# Side-chain changes in a minibinder against PqqD

The target is coenzyme PQQ synthesis protein D (PqqD) from Actinomycetes.

Target sequence: MLQLRDGVQRVTTAGSALLFDTRSGGYFTLNPTAATVLDTLAETGDPGSAAARLAATYGIDAARATADVTALTIRMTELHLVEDR

Starting binder sequence: SLNRPMTPRERRAIRKYVRAVQELLLQEQEEGTMTDEELERRFRAAFDEFRAEAPDAPVPEPFQFD

Predicted structure:
Amino acid sequence: MLQLRDGVQRVTTAGSALLFDTRSGGYFTLNPTAATVLDTLAETGDPGSAAARLAATYGIDAARATADVTALTIRMTELHLVEDR
Amino acid sequence: SLNRPMTPRERRAIRKYVRAVQELLLQEQEEGTMTDEELERRFRAAFDEFRAEAPDAPVPEPFQFD
């Protein structure tokens, strides 16, 4: 199941989220769509469920939602923000 | 890369920066009045101060997802 790495804090903001990595000092913002993807992946571990939630919530085309989930997952992995537990 | 060890100066700089961010977050938790834009501006200011002090530290540049 895909999870935030130890030391990465999720900070809820009024309209989005922020990740602060206390080990590296990096910070990253997530708009509402990115936050939805992260939260759905953390709950289900399923990219398909994340894409479906994105499409249903924001009216995004299904193929585009799948591409967005994939891109976000790759970027968070490259930045060492997530791990598969 | 993110694997290289930090120098003593870089470690001092990042601890100062992390502390400043944690104090900012505690203030927001108690008061809860900052807009998203103000919160991000304060994070950016703290990071810029850190980067000025430790220009080569192996810390990712701030990035907005999506």

All structures and binding outcomes here are computed predictions, untested by experiment.

## Phenylalanine in place of Ile14, arginine in place of Phe65, isoleucine in place of Asp66

Problem: What follows from changing the binder's first helix and terminal strand together?

Solution: Predicted affinity rises sharply, and this variant becomes the parent sequence. The pose shifts, and Ile66 takes over from Phe65 against target Phe28, Leu30 and Leu79, including the backbone pairing with Thr29. That greasy patch plausibly suits isoleucine better than aspartate. Arg65's backbone hydrogen-bonds to target Arg75, while Phe14 keeps target Ser24 and Gly25 and adds Arg23. No single change can take the credit.

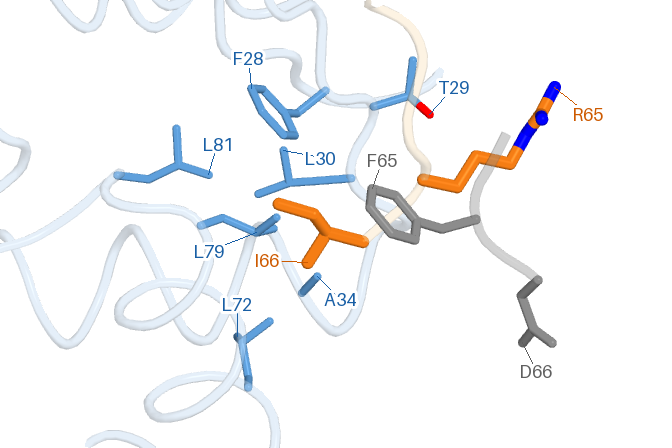
Arginine in place of Phe65 and isoleucine in place of Asp66 near target Phe28 and Leu30, with the old binder overlaid on the new pose (old side chains gray, new orange, target blue). Throughout, dashed lines are the polar contacts of just the one model drawn; the text follows the consensus of the predictions, so the two can differ.

## Valine in place of Arg65, tryptophan in place of Ile66

Problem: How does the binder's strand fare with two hydrophobic residues at its tip?

Solution: It comes out far behind in the prediction. Val65 claims target Phe28, Thr29 and Leu30, while Trp66 lies against target Asn31, Ala34, Leu72 and Arg75. Tryptophan may be too bulky for isoleucine's site.

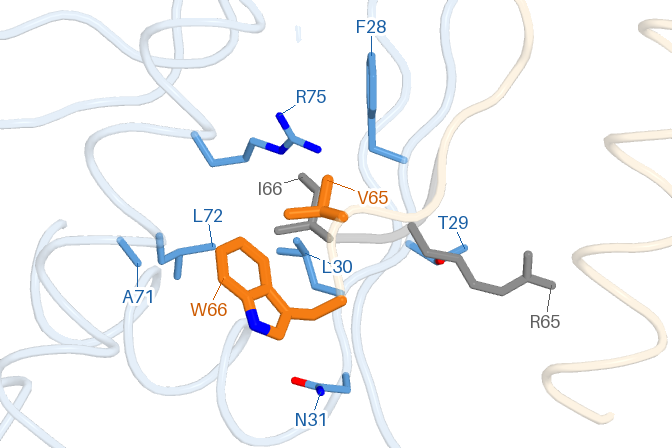
Valine in place of Arg65 and tryptophan in place of Ile66, near target Phe28, Leu30 and Arg75.

## Asparagine in place of Glu40

Problem: Does removing this charge from the binder's second helix matter?

Solution: Predicted affinity holds steady, and the parent sequence stays. Glu40 only grazes target Tyr27, whereas Asn40 hydrogen-bonds to it, perhaps merely replacing a bond to water.

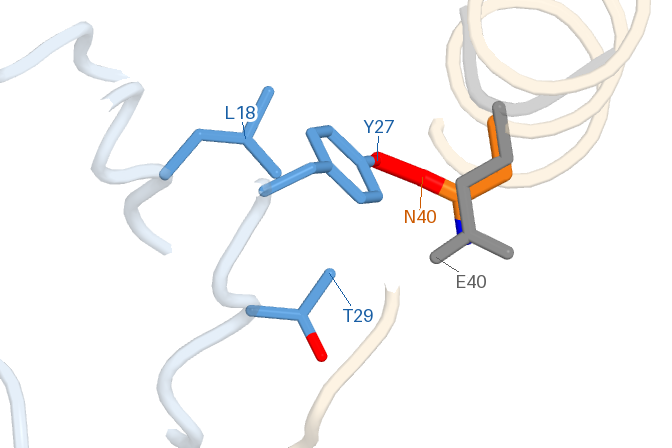
Asparagine in place of Glu40, near target Tyr27.

## Tyrosine in place of Phe14, isoleucine in place of Leu39, valine in place of Arg65

Problem: What if both binder helices and the strand change?

Solution: The variant is far less likely to bind, by the model. In the parent sequence, these positions meet target Arg23 to Gly25, Leu18 and Arg75, respectively. The variant cannot be placed reliably, so contacts offer no explanation.

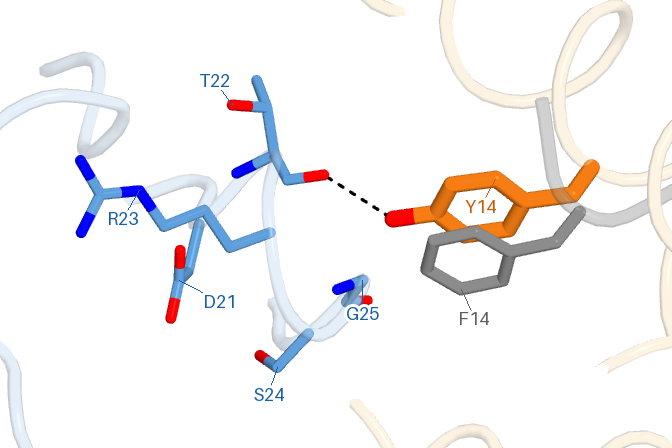
Tyrosine in place of Phe14, near target Arg23 to Gly25.

## Methionine in place of Leu39, isoleucine in place of Arg65

Problem: What do these nonpolar replacements do in the binder's second helix and strand?

Solution: Predicted affinity falls. Met39 only brushes target Leu18, where leucine packs, and binder Leu25 loses that contact too. Ile65 keeps the backbone bond to target Arg75, so looser helix packing may contribute.

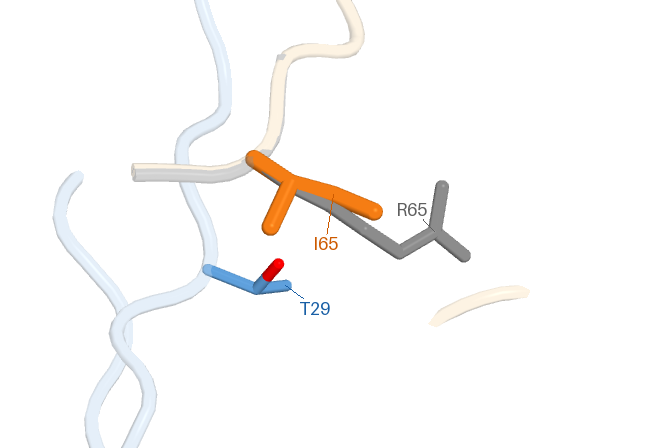
Isoleucine in place of Arg65, near target Thr29.

## Asparagine in place of Asp36, tyrosine in place of Val59

Problem: How do an amide in the binder's second helix and a ring in its loop compare?

Solution: They come out behind in the prediction. Asn36 keeps aspartate's hydrogen bond to target Thr13 but loses Ser16 and Gly15. Tyr59 bonds to the backbone of target Ser24, which valine scarcely reaches, while binder Phe14 loses target Arg23. Either change could be responsible.

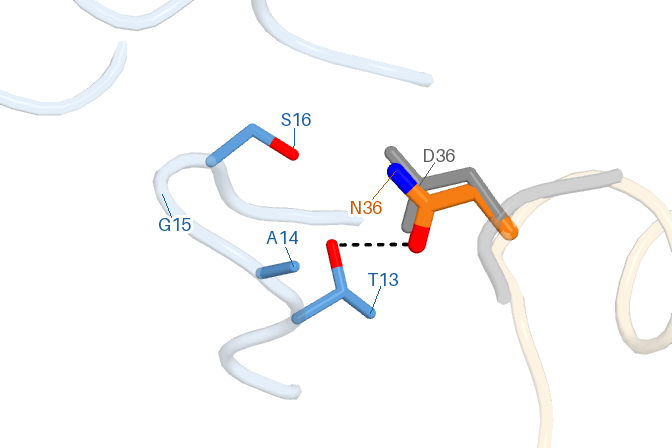
Asparagine in place of Asp36, near target Thr13 and Ser16.

## Valine in place of Tyr17, arginine in place of Phe63, valine in place of Ile66

Problem: What happens when the binder's first helix and strand each exchange a ring, and the tip shrinks?

Solution: Predicted affinity falls steeply, and no dependable pose emerges. In the parent sequence, Tyr17 rests on target Phe20 and bonds to Gly25's backbone, Phe63 meets target Tyr27, and Ile66 covers the greasy patch. Any of these losses might matter.

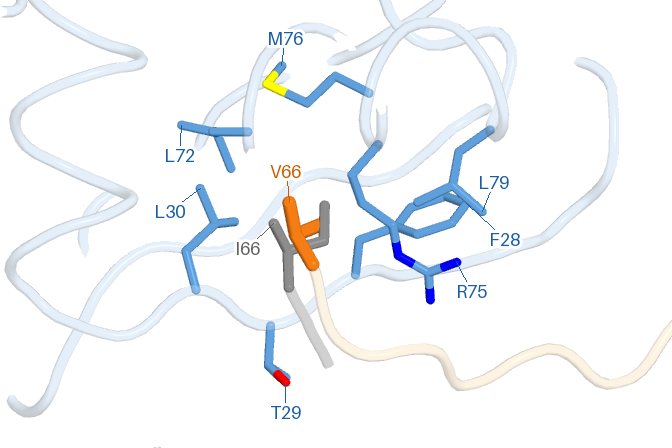
Valine in place of Ile66, near target Phe28, Leu30 and Leu79.

## Valine in place of Phe14

Problem: Does size matter at this position in the binder's first helix?

Solution: By the model, binding becomes far less likely. Phenylalanine lies along target Arg23, Ser24 and Gly25, whereas valine hardly reaches them. Binder Pro62 and Gln64 also lose backbone bonds to target Tyr27, suggesting that reach here steadies the distant strand.

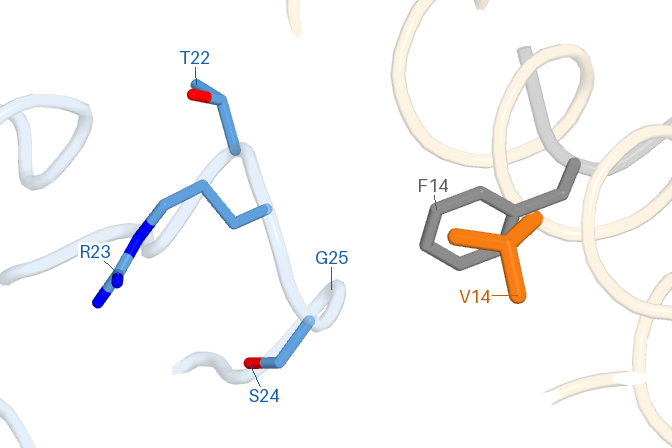
Valine in place of Phe14, near target Arg23 and Ser24.

## Tryptophan in place of Val21, threonine in place of Arg65

Problem: What comes of more bulk in the binder's first helix and less in its strand?

Solution: The prediction puts this variant far behind. Trp21 keeps target Phe20 and adds Tyr27, and Thr65 adds a hydrogen bond to target Thr29. Binder Leu25 loses target Leu18, but the contacts do not explain so large a drop.

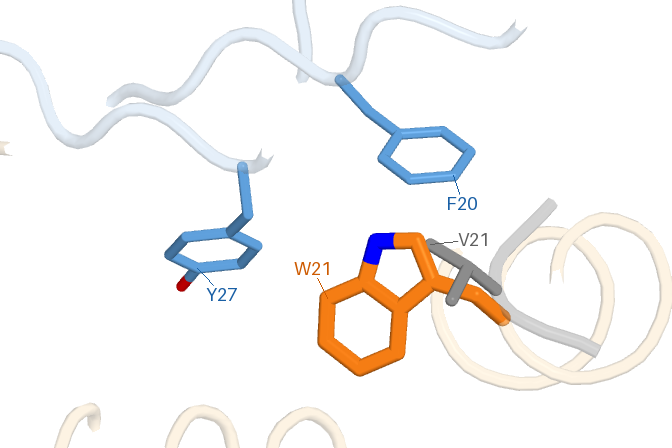
Tryptophan in place of Val21, near target Phe20 and Tyr27.

## Tyrosine in place of Glu28

Problem: How does a ring compare with an acid late in the binder's first helix?

Solution: Predicted affinity rises, and Tyr28 joins the parent sequence. Glutamate only skims target Thr13, while tyrosine lies against Val11 and Thr13 and hydrogen-bonds to Ala14's backbone. Binder Asp36 also gains bonds to the backbone of target Ala14 and Gly15. A ring with a polar tip seems to suit this mix of methyl groups and exposed backbone.

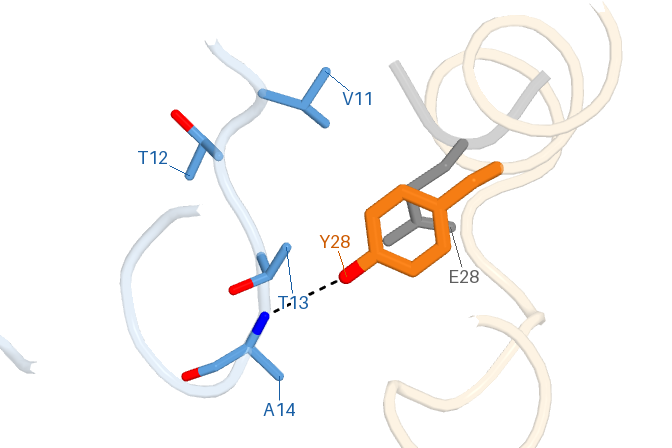
Tyrosine in place of Glu28, near target Val11, Thr13 and Ala14.

## Leucine in place of Val21, asparagine in place of Arg65

Problem: What about a slightly longer side chain in the binder's first helix, with an amide in its strand?

Solution: This variant is less likely to bind, by the model. Leu21 retains target Phe20, but binder Tyr17 loses it, possibly through crowding. Asn65 adds a hydrogen bond to target Thr29, though its own effect is unknown.

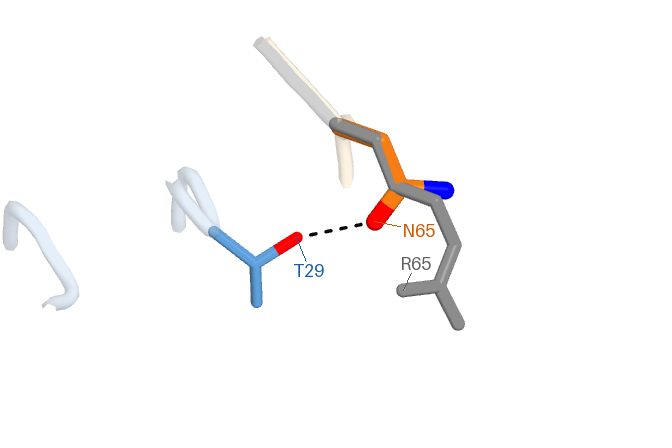
Asparagine in place of Arg65, near target Thr29.

## Arginine in place of Phe14, leucine in place of Asp36

Problem: What if the binder's first helix gains a charge and its second loses one?

Solution: The prediction is about level, so the parent sequence stands. Arg14 trades ring packing for a hydrogen bond to target Arg23's backbone. Leu36 trades bonds to target Ala14 and Gly15 for packing against Thr13. These exchanges may offset each other.

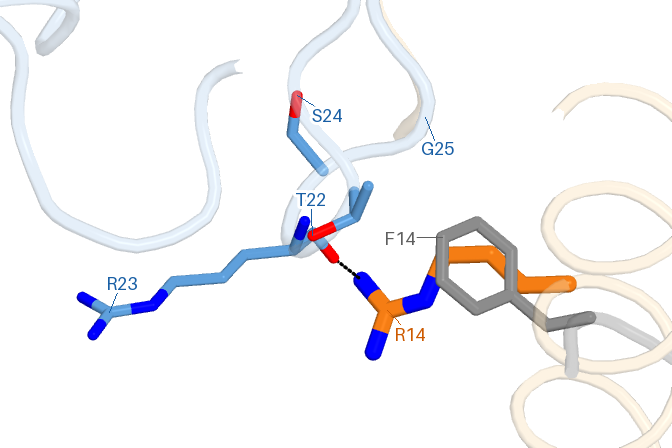
Arginine in place of Phe14, near target Arg23.

## Arginine in place of Leu26

Problem: What does a positive charge do here in the binder's first helix?

Solution: Predicted affinity hardly moves, and the change is not kept. Neither residue holds a lasting target contact, which probably explains the tie, although binder Tyr17 loses target Phe20.

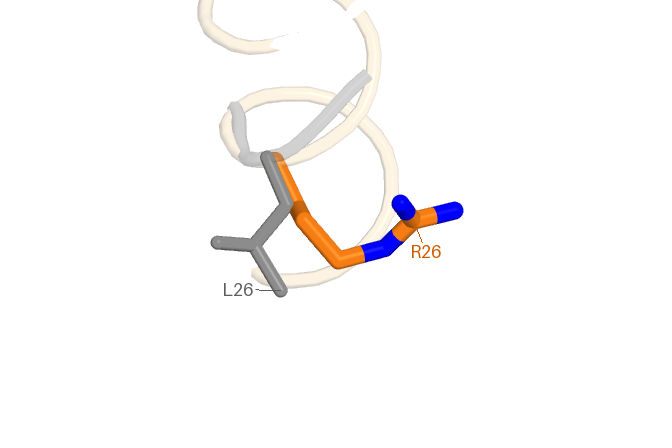
Arginine in place of Leu26, with no target residue close enough to draw.

## Leucine in place of Glu40, methionine in place of Phe43

Problem: How does the binder's second helix fare with two changes a turn apart?

Solution: The variant comes out ahead in the prediction and becomes the parent sequence. Unlike glutamate, Leu40 nestles against target Tyr27 and Thr29. Met43 keeps target Leu18 and Tyr27 but gives up Phe20, which binder Gln22 now touches. Nonpolar cover for target Tyr27's ring may help, though neither change is tested alone.

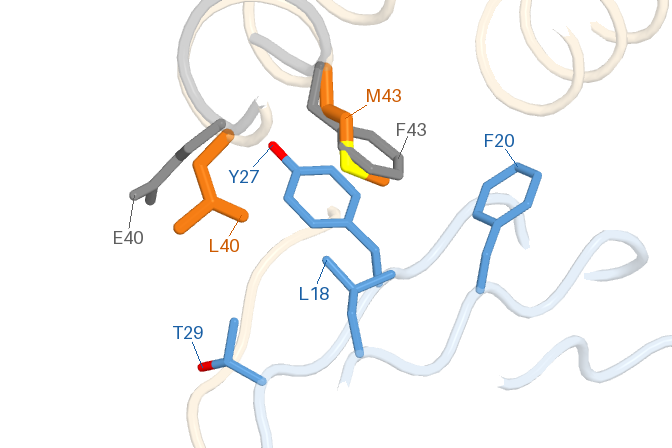
Leucine in place of Glu40 and methionine in place of Phe43, near target Leu18, Tyr27 and Thr29.

## Arginine in place of Gln64, leucine in place of Ile66

Problem: How does the binder's strand respond to this pair?

Solution: Predicted affinity is much the same, and neither change is kept. Arg64 picks up target Leu79 as Leu66 releases it. Backbone pairing and packing against target Phe28 and Leu30 persist, which may explain the tie.

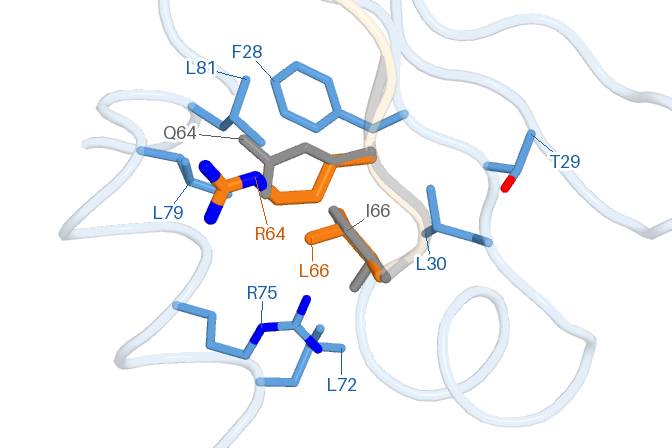
Arginine in place of Gln64 and leucine in place of Ile66, near target Phe28, Leu30 and Leu79.

## Phenylalanine in place of Leu25

Problem: What does another ring do in the binder's first helix?

Solution: Binding is about as likely, by the model, so Leu25 stays. Phenylalanine keeps target Val11 and Phe20 and adds Leu18, while binder Gln22 loses target Phe20, perhaps an even trade.

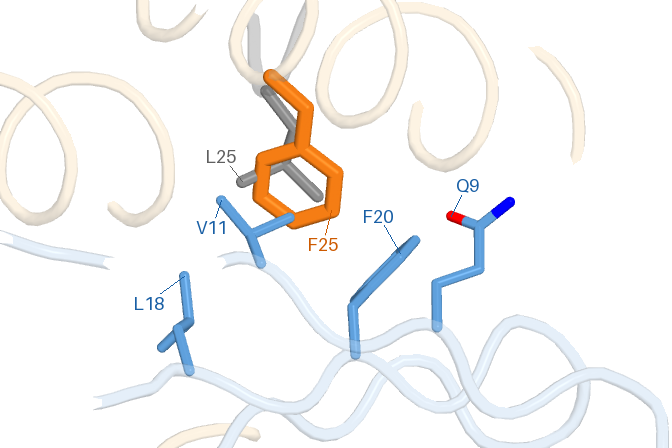
Phenylalanine in place of Leu25, near target Val11, Leu18 and Phe20.

## What PqqD wants from a binder

The best variant, far ahead of the start in the prediction, carries Phe14, Tyr28, Leu40, Met43, Arg65 and Ile66, and its interface is modelled with confidence.

Final binder sequence: SLNRPMTPRERRAFRKYVRAVQELLLQYQEEGTMTDEELLRRMRAAFDEFRAEAPDAPVPEPFQRI

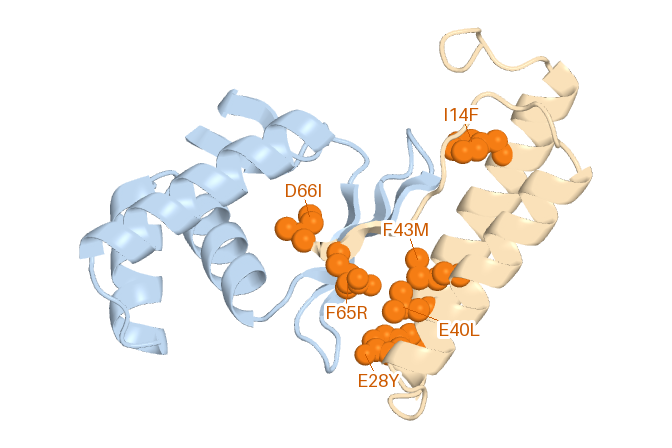
The final complex, with the target pale blue, the binder pale orange and side chains that differ from the start as orange spheres.

The predictions favor a binder whose residues 62 to 66 pair with the backbone of target Tyr27 and Thr29, ending in a medium-sized aliphatic side chain against Phe28 and Leu30. In the helices, they favor phenylalanine at 14 along target Arg23 to Gly25, tyrosine at 28 beside target Val11 to Ala14, and nonpolar residues at 40 and 43 around target Tyr27. Binder Tyr17 and a compact Val21 cover target Phe20.

The clearest thing to avoid is valine at binder position 14. Variants that enlarge Val21, replace Arg65 or put tryptophan at 66 also trail in the predictions, though always alongside other changes. An extra contact alone does not guarantee higher predicted affinity.